Design review of a nanobody against Pam3 gp18

The starting design was a 117-residue nanobody that lay across the strands and adjoining loops of its target, a cyanophage baseplate Pam3 plug gp18 domain-containing protein from Bacillota. Every structure and binding effect described here was computed rather than measured.

Target sequence: MVNKINLTSIIDQTFSMTISWEDKNRSFTIHQSWNEEAEYWTIDLYDGNYRPLIMGIPLLCGHDLLEQYQYMQIGSLYIVNTGDSSIEQPSLMDIGNFELLWVTE

Starting nanobody: QVQLQESGGGLVQAGGSLRLSCAASGSISSMNLLGWYRQAPGKQRELVAVIIDGRPAYADSVKGRFTISRDNAKNTVYLQMDSLRPEDTAVYYCNAQGAYGNPATYWGQGTQVTVSS

The two are predicted to dock like this:
């Protein structure tokens, strides 16, 4: 199963979603922020009760953002460019051309 | 640079089948993501199916009806579409994205699929 999550350019936005996982629905909360010094987006991932799971994940294309956290069994997460193909990584104003793909069993 | 070209679209009756092909001008074996998206008139483009890290995954709306596959020797990605419905009518786009270090994204020009009732 793959779930598509659209992103916005709102700095410090917190939003919740429900994903399908093993025929069950699981709720998560994401806080997205912009690291102005390093010039990239990050997310913090919380469970459905707003308990922290993983903090400070850099939103970078080309790999599983949860690769180091497979032991938590929450699937795989990718940020992908669905817009202007000349942009390889998300920047401040173009994050809306990217989407999160959450791949679950 | 990789160029992607879709084919196999057309007009089909509801309940019918089509197989879409996406031919790549270069190797697809190194791509992190190979996928199909679709866009119906007046709607946002939506994800249909992907092969990501070698694993196929499907949007809920097509699971059990569509099958994504690839043939690395032919540099081709396929979408087998069975039990087609009028709501599957859209332009279907092939997509490929490279791995970290070279995460360039490539899109095909699209192929029209029309499912009549």
């Amino acid at each position: 199963m793959v779930n598509k999550i659209n992103l916005t350019s709102i700095i410090d936005q917190t939003f919740s979603m429900t994903i399908s996982w093993e025929d069950k629905n699981r709720s998560f909360t994401i806080h997205q922020s912009w690291n102005e010094e390093a010039e990239y987006w990050t997310i913090d991932l919380y469970d459905g009760n707003y308990r922290p799971l993983i903090m400070g994940i850099p939103l970078l294309c080309g790999h599983d953002l949860l690769e180091q956290y497979q032991y938590m069994q929450i699937g795989s997460l990718y940020i992908v460019n669905t817009g202007d193909s000349s942009i390889e990584q998300p920047s401040l104003m173009d994050i809306g051309n990217f989407e999160l793909l959450w791949v679950t069993e | 640079q990789v160029q992607l070209q879709e084919s196999g679209g057309g007009l089909v009756q509801a309940g019918g089948s089509l197989r879409l092909s996406c031919a790549a001008s270069g190797s697809i074996s190194s791509m992190n993501l190979l996928g199909w998206y679709r866009q119906a008139p007046g709607k946002q483009r939506e994800l249909v199916a992907v092969i990501i890290d070698g694993r196929p995954a499907y949007a809920d709306s097509v699971k059990g009806r569509f099958t994504i596959s690839r043939d690395n020797a032919k540099n081709t990605v396929y979408l087998q579409m069975d039990s087609l419905r009028p709501e599957d009518t859209a332009v279907y786009y092939c997509n490929a994205q490279g791995a970290y270090g070279n995460p360039a994204t490539y899109w095909g020009q699209g192929t029209q699929v029309t499912v009549s009732s």

Numbering is sequential along each chain, without an antibody scheme, and mutations always refer to the binder. CDR2 sat against the target's Val2, Ser76 and Tyr78, while CDR3 reached its Gly62 loop, Val80, Asn81 and Glu88. The framework also took part, hydrogen bonding to target Lys4, Thr82 and Glu99. This design was the initial baseline, the running best against which variants were compared.

The Asn32→Leu + Gln97→Glu + Thr105→Ala variant was expected to bind about as tightly as the baseline. In CDR1, Leu32 kept the contact with target Gly62 and added Tyr78. In CDR3, Glu97 stayed on target Val80 and gained a hydrogen bond to the Asn81 backbone, but Ala105 only grazed Asn81. Packing was also lost elsewhere, so gains and losses may have cancelled. The baseline stayed.

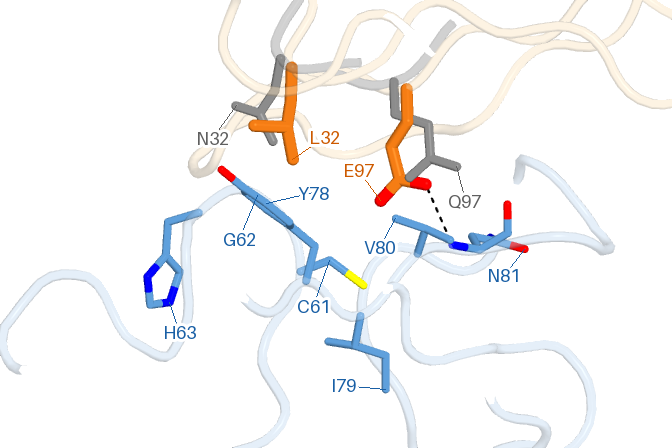
Gln97→Glu and Asn32→Leu near target Gly62, Tyr78, Val80 and Asn81, with old side chains gray, new ones orange and target residues blue. Only one of the repeated predictions is pictured each time, with dashes for its possible hydrogen bonds; the discussion ignores those that don't recur across predictions.

Tyr100→Phe + Thr105→Ser was predicted to be neutral for binding and was not kept. Like tyrosine, Phe100 packed on target Leu60, Gly62 and His63 and made a backbone hydrogen bond with Gly62, suggesting that the hydroxyl was dispensable. Ser105 stayed against target Asn81 and bonded to its backbone.

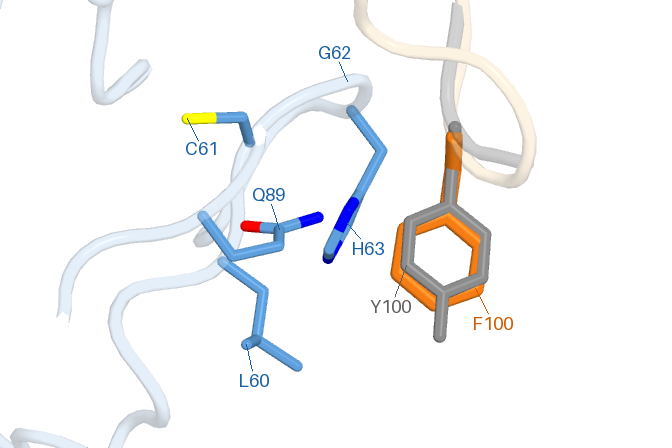
Tyr100→Phe beside target Leu60, Gly62 and His63.

With Arg55→Ser + Ala57→Ile, the binder was modelled to bind far less strongly, and the pair was dropped. Arg55 had hydrogen bonded to target Ser76, and Ala57 had rested on target Val2. The variant had no reliable pose. A branched isoleucine may have crowded a spot suited to a methyl group, though the two CDR2 mutations could not be separated.

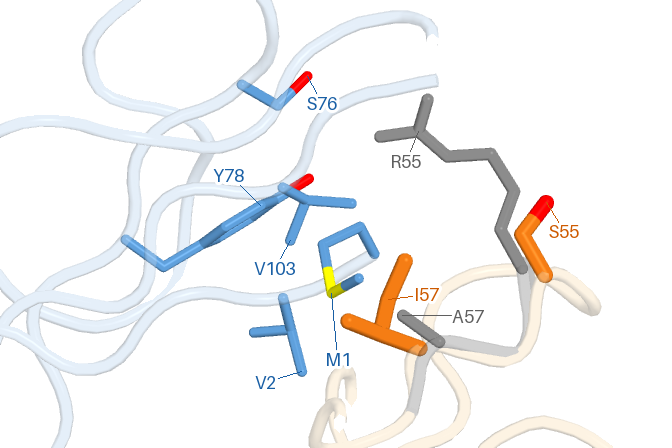
Ala57→Ile and Arg55→Ser laid onto the earlier design's pose, near target Val2 and Ser76.

One would have expected Tyr100→Leu + Thr105→Phe to bind much as the baseline did. Leu100 preserved the backbone bond to target Gly62 and the packing on Gly62 and His63, but no longer reached Leu60. Phe105 extended from target Asn81 to Ser85 and Ser86, while binder Pro103 lost target Cys61. Neither mutation was retained.

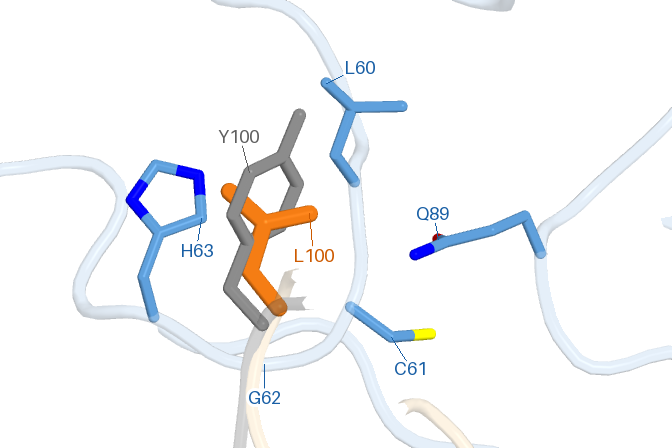
Tyr100→Leu beside target Leu60, Gly62 and His63.

Ala99→Gly + Thr105→Ile was strongly detrimental to predicted binding and was discarded. Position 99 only brushed target Gly62 before and after. Ile105 added target Thr82 and Ser85 to its Asn81 contact, but binder Tyr37, Gln97 and Tyr100 all lost packing. Glycine may have loosened CDR3, or isoleucine may have displaced its neighbours.

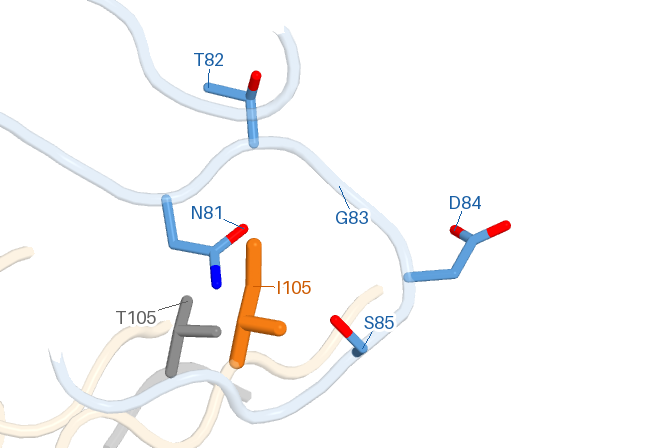
Thr105→Ile near target Asn81, Thr82 and Ser85.

After Leu33→Gly + Ile52→Val, the binder was computed to bind far less strongly, with no dependable pose. Leu33 had lightly touched target Val80 and Leu101, and Ile52 had packed on target Tyr78. Both mutations removed hydrocarbon facing this hydrophobic patch, probably leaving it poorly covered. The baseline stood.

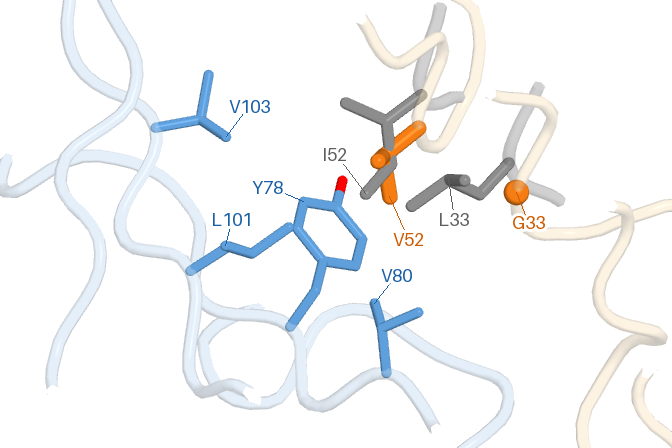
Ile52→Val and Leu33→Gly near target Tyr78, Val80 and Leu101.

The Ile52→Met + Ala57→Trp variant was expected to bind much more weakly and was set aside. The original residues had packed on target Tyr78 and Val2, respectively, but the variant could not be placed with confidence. This second enlargement of position 57 again suggested limited room beside Val2, although flexible Met52 may have contributed.

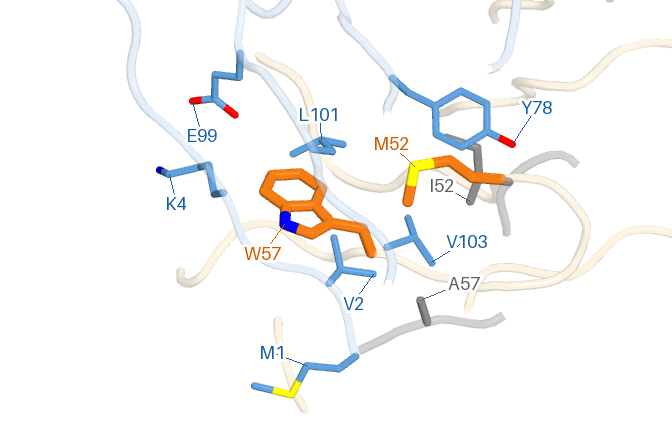
Ile52→Met and Ala57→Trp near target Val2 and Tyr78.

Ala59→Leu + Tyr100→Thr was predicted to be detrimental and was not adopted. CDR2 position 59 remained marginal to target Val2. Thr100 hydrogen bonded to the target's Gly62 backbone but gave up tyrosine's packing along that loop, perhaps because it was too short. Binder Tyr37 and Ala57 also lost packing.

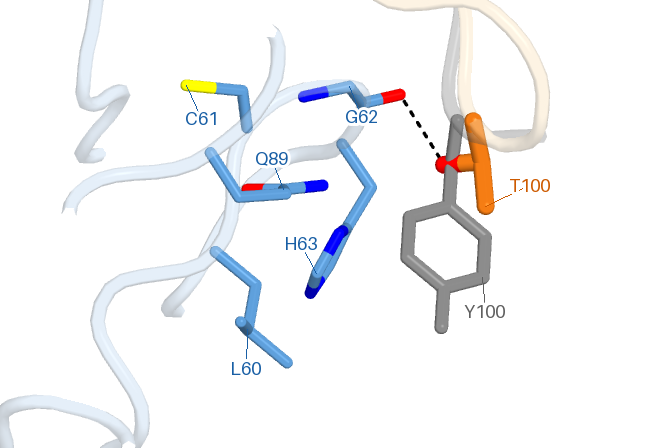
Tyr100→Thr beside target Leu60, Gly62 and His63.

Carrying Asp53→Met + Arg55→Leu + Pro103→Arg, the binder was modelled to bind far less strongly. No trustworthy pose emerged. The CDR2 mutations removed the polar groups that had bonded to target Tyr78 and Ser76, and a long, charged arginine replaced the compact proline on target Cys61 and Glu88. Any of these could have been responsible, and none was kept.

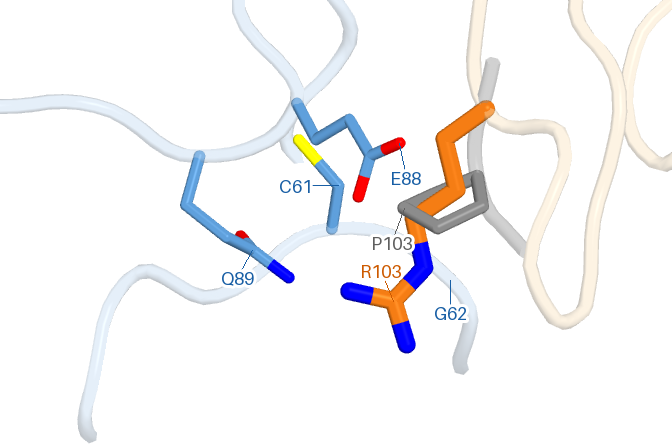
Pro103→Arg near target Cys61 and Glu88.

One would have expected Asn32→Tyr + Ala99→Ser + Pro103→Leu to bind more tightly, and it became the baseline. Where asparagine had met only target Gly62, Tyr32 spanned Gly62, His63 and Tyr78 and bonded to the His63 backbone. Ser99 made no stable contact, and Leu103 retained proline's partners. Binder Thr105 gained a bond to the target's Asn81 backbone, while Tyr100 lost its Leu60 packing and Gly62 bond. The ring's wider coverage at 32 was a plausible, though not isolated, cause.

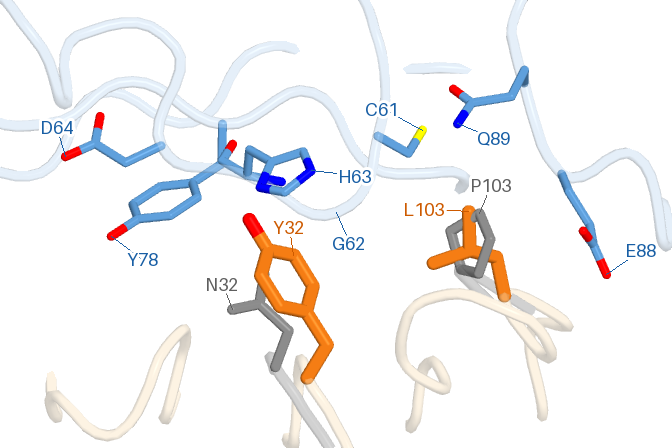
Pro103→Leu and Asn32→Tyr near target Cys61, Gly62, His63, Tyr78 and Glu88.

Tyr100→Leu + Ala104→Leu was beneficial for predicted binding and was carried forward. Tyr100 had by now been only skimming target Cys61 and Gly62, whereas Leu100 packed on Gly62. Ala104 had just touched target Glu88, whereas Leu104 packed on Ser86. Since Leu100 had appeared in a neutral variant earlier, the gain may have come from the longer reach at 104 or from the changed surroundings.

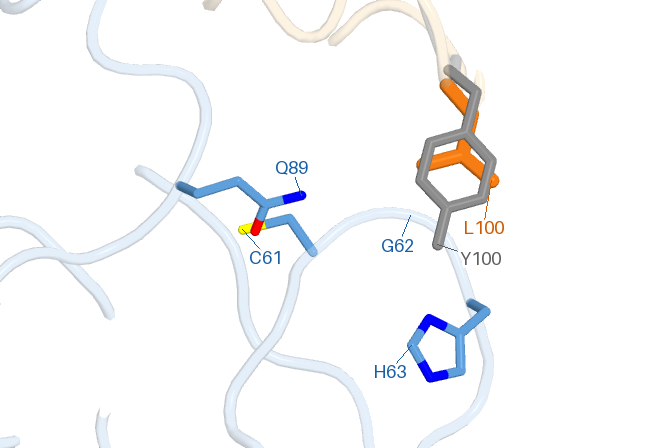
Tyr100→Leu beside target Cys61 and Gly62.

With Tyr32→Arg + Ile52→Leu, the binder was computed to bind less strongly, so the baseline held. Arg32 kept target Gly62 but lost His63 and Tyr78, suggesting that a flexible chain could not replace the flat ring. Leu52 still met target Tyr78, although nearby binder Ala57 lost target Val103.

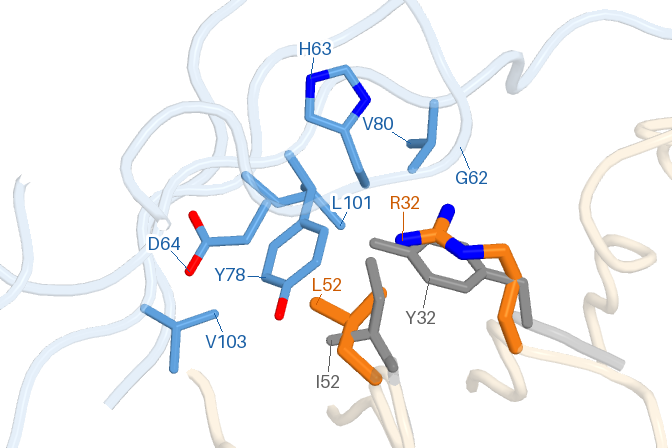
Tyr32→Arg and Ile52→Leu near target Gly62, His63 and Tyr78.

The Leu100→Ile + Leu103→Phe variant was expected to bind more weakly and was passed over. Phe103 added target Gly62 and Gln89 to Cys61 and Glu88, but Ile100 lost its hold on Gly62. Like threonine, isoleucine branches next to the backbone, which may have fitted position 100 poorly. The larger ring at 103 could also have crowded it out.

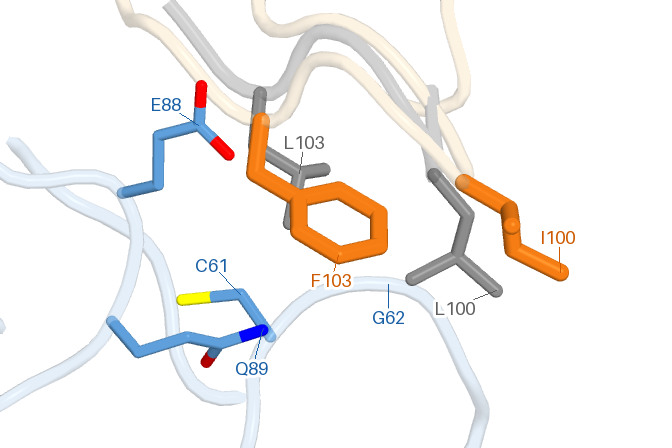
Leu103→Phe and Leu100→Ile near target Cys61, Gly62, Glu88 and Gln89.

Tyr32→Phe + Thr105→Ala was predicted to be neutral and left the baseline unchanged. Phe32 covered target Gly62, His63 and Tyr78 without the hydrogen bond, and Ala105 likewise kept target Asn81 without one. Packing seemed to matter more than these hydroxyls, though new bonds from binder Asp53 and Leu103 to target Tyr78 and Glu88 may have compensated.

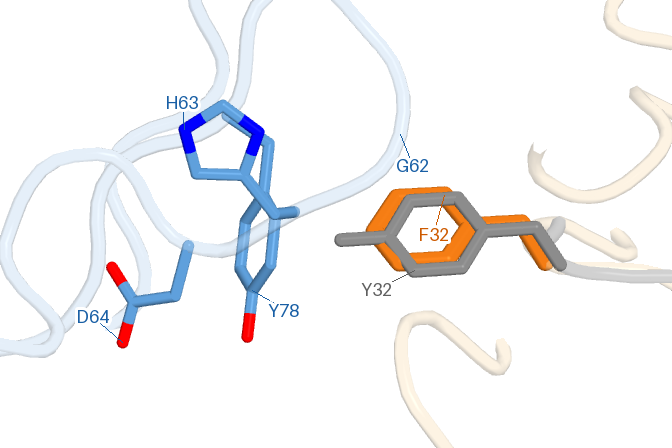
Tyr32→Phe beside target Gly62, His63 and Tyr78.

Given Arg55→Ile + Tyr58→Ala, the binder was modelled to bind about as strongly, and the pair was not retained. Arg55 had been packing on target Val103, which Ile55 scarcely reached. Ala58 preserved the bond with target Val2, which ran between backbones and needed no ring. Arginine thus appeared dispensable here, casting suspicion on the mutations that had accompanied its earlier replacements.

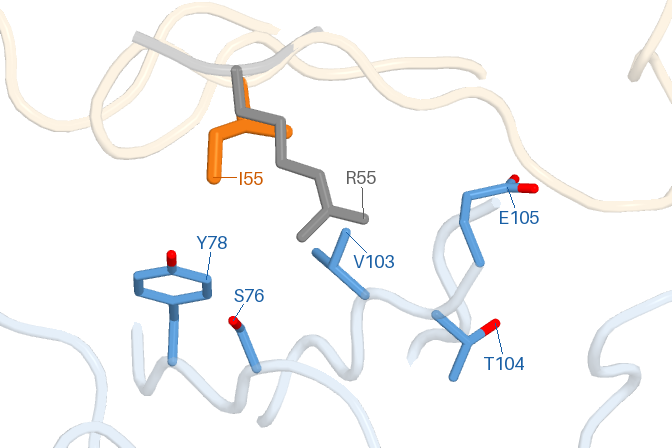
Arg55→Ile near target Ser76, Tyr78 and Val103.

One would have expected Leu34→Val + Leu103→Pro to bind more tightly, and it became the baseline. CDR1 position 34 made no lasting target contact either way, and the restored proline met target Cys61 and Glu88 as leucine had. Elsewhere, binder Leu33 gained target Tyr78, Leu100 formed the backbone bond with Gly62, and Leu104 gained Glu88, while Tyr32's hydrogen bond and Asp53's packing disappeared. The effect was probably indirect, through a stiffer CDR3 or repacking beneath CDR1.

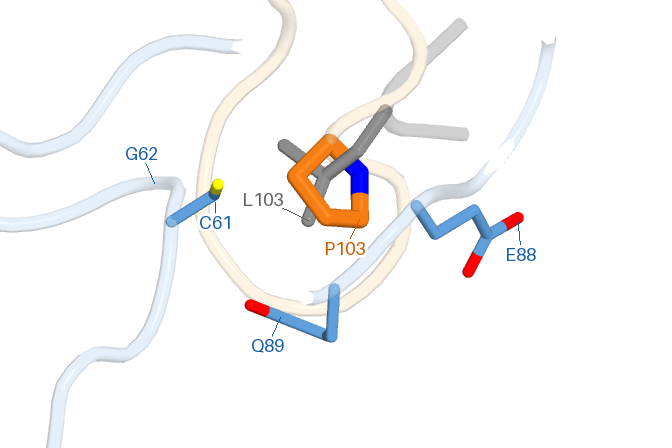
Leu103→Pro beside target Cys61 and Glu88.

Ile52→Leu + Asn95→Glu + Leu104→Asn was strongly detrimental to predicted binding and was dropped. Leu52 still packed on target Tyr78, but polar Asn104 lost target Ser86 and only grazed Glu88. Glu95 put a charge at the base of CDR3, where asparagine had skimmed target Val80, Asn81 and Thr82. Framework Tyr37 and Arg45 lost their bonds to target Glu99 and Lys4, possibly because that charge was unwelcome near Glu99.

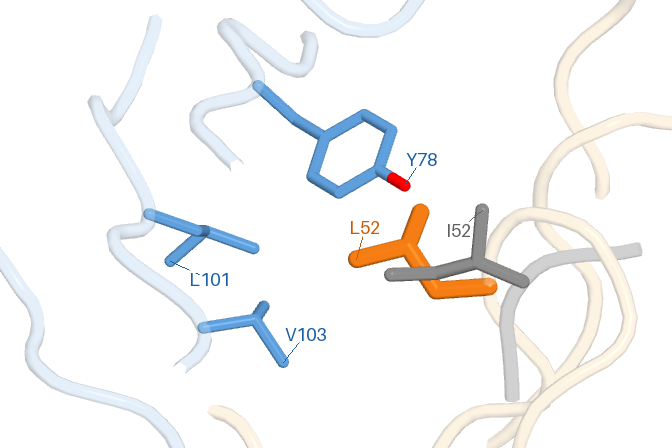
Ile52→Leu near target Tyr78, Leu101 and Val103.

With Ser99→Arg + Leu104→Tyr, the binder was computed to bind about as strongly, and the baseline remained. Arg99, like serine, hardly met target Gly62. Tyr104 gave up target Ser86 but packed on and hydrogen bonded to Glu88, apparently an even trade.

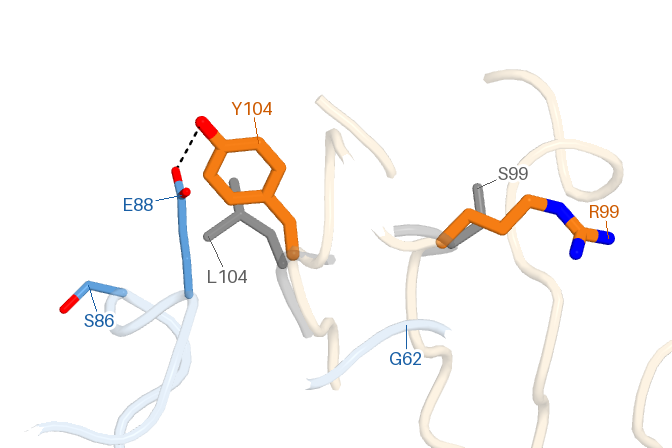
Leu104→Tyr and Ser99→Arg near target Gly62, Ser86 and Glu88.

The best design overall carried Asn32→Tyr + Leu34→Val + Ala99→Ser + Tyr100→Leu + Ala104→Leu, with Pro103 restored. It was predicted to bind far more strongly than the starting design, with a confidently modelled interface.

Final nanobody: QVQLQESGGGLVQAGGSLRLSCAASGSISSMYLVGWYRQAPGKQRELVAVIIDGRPAYADSVKGRFTISRDNAKNTVYLQMDSLRPEDTAVYYCNAQGSLGNPLTYWGQGTQVTVSS

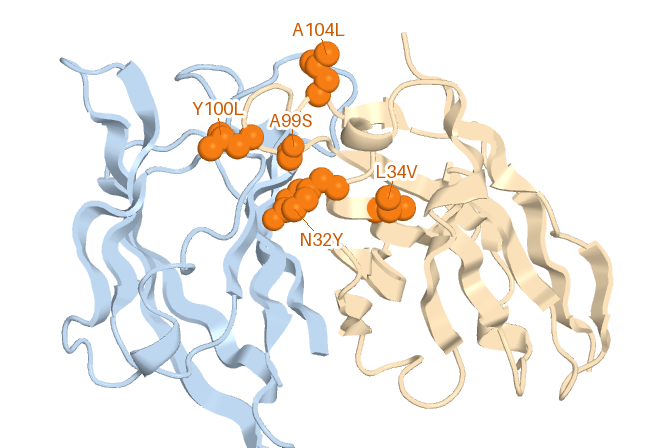
The final complex, with the target pale blue, the binder pale orange and side chains that differ from the start as orange spheres.

Although mutations were never tried singly, the predictions favored a consistent pattern. On the target's strands, they favored Leu33 and Ile52 covering the hydrophobic patch around Tyr78, small Ala57 against Val2, and the backbone bond from position 58 to Val2. The unmutated framework residues Tyr37, Arg45, Leu47 and Trp107 supported the interface at target Lys4, Thr82, Glu99 and Leu101. On the loops, the predictions favored an aromatic ring at binder position 32 bridging target Gly62, His63 and Tyr78, leucine at 100 against Gly62, proline at 103 against Cys61 and Glu88, and leucine or tyrosine at 104 toward Glu88. Binder positions 55, 99 and 105 tolerated several side chains.

The changes to avoid, each seen only alongside others in variants predicted to bind more weakly, were any tested replacement of Ile52, bulk at 57, glycine at 33 or 99, threonine or isoleucine at 100, arginine at 32, arginine or phenylalanine at 103, glutamate at 95, asparagine at 104 and isoleucine at 105.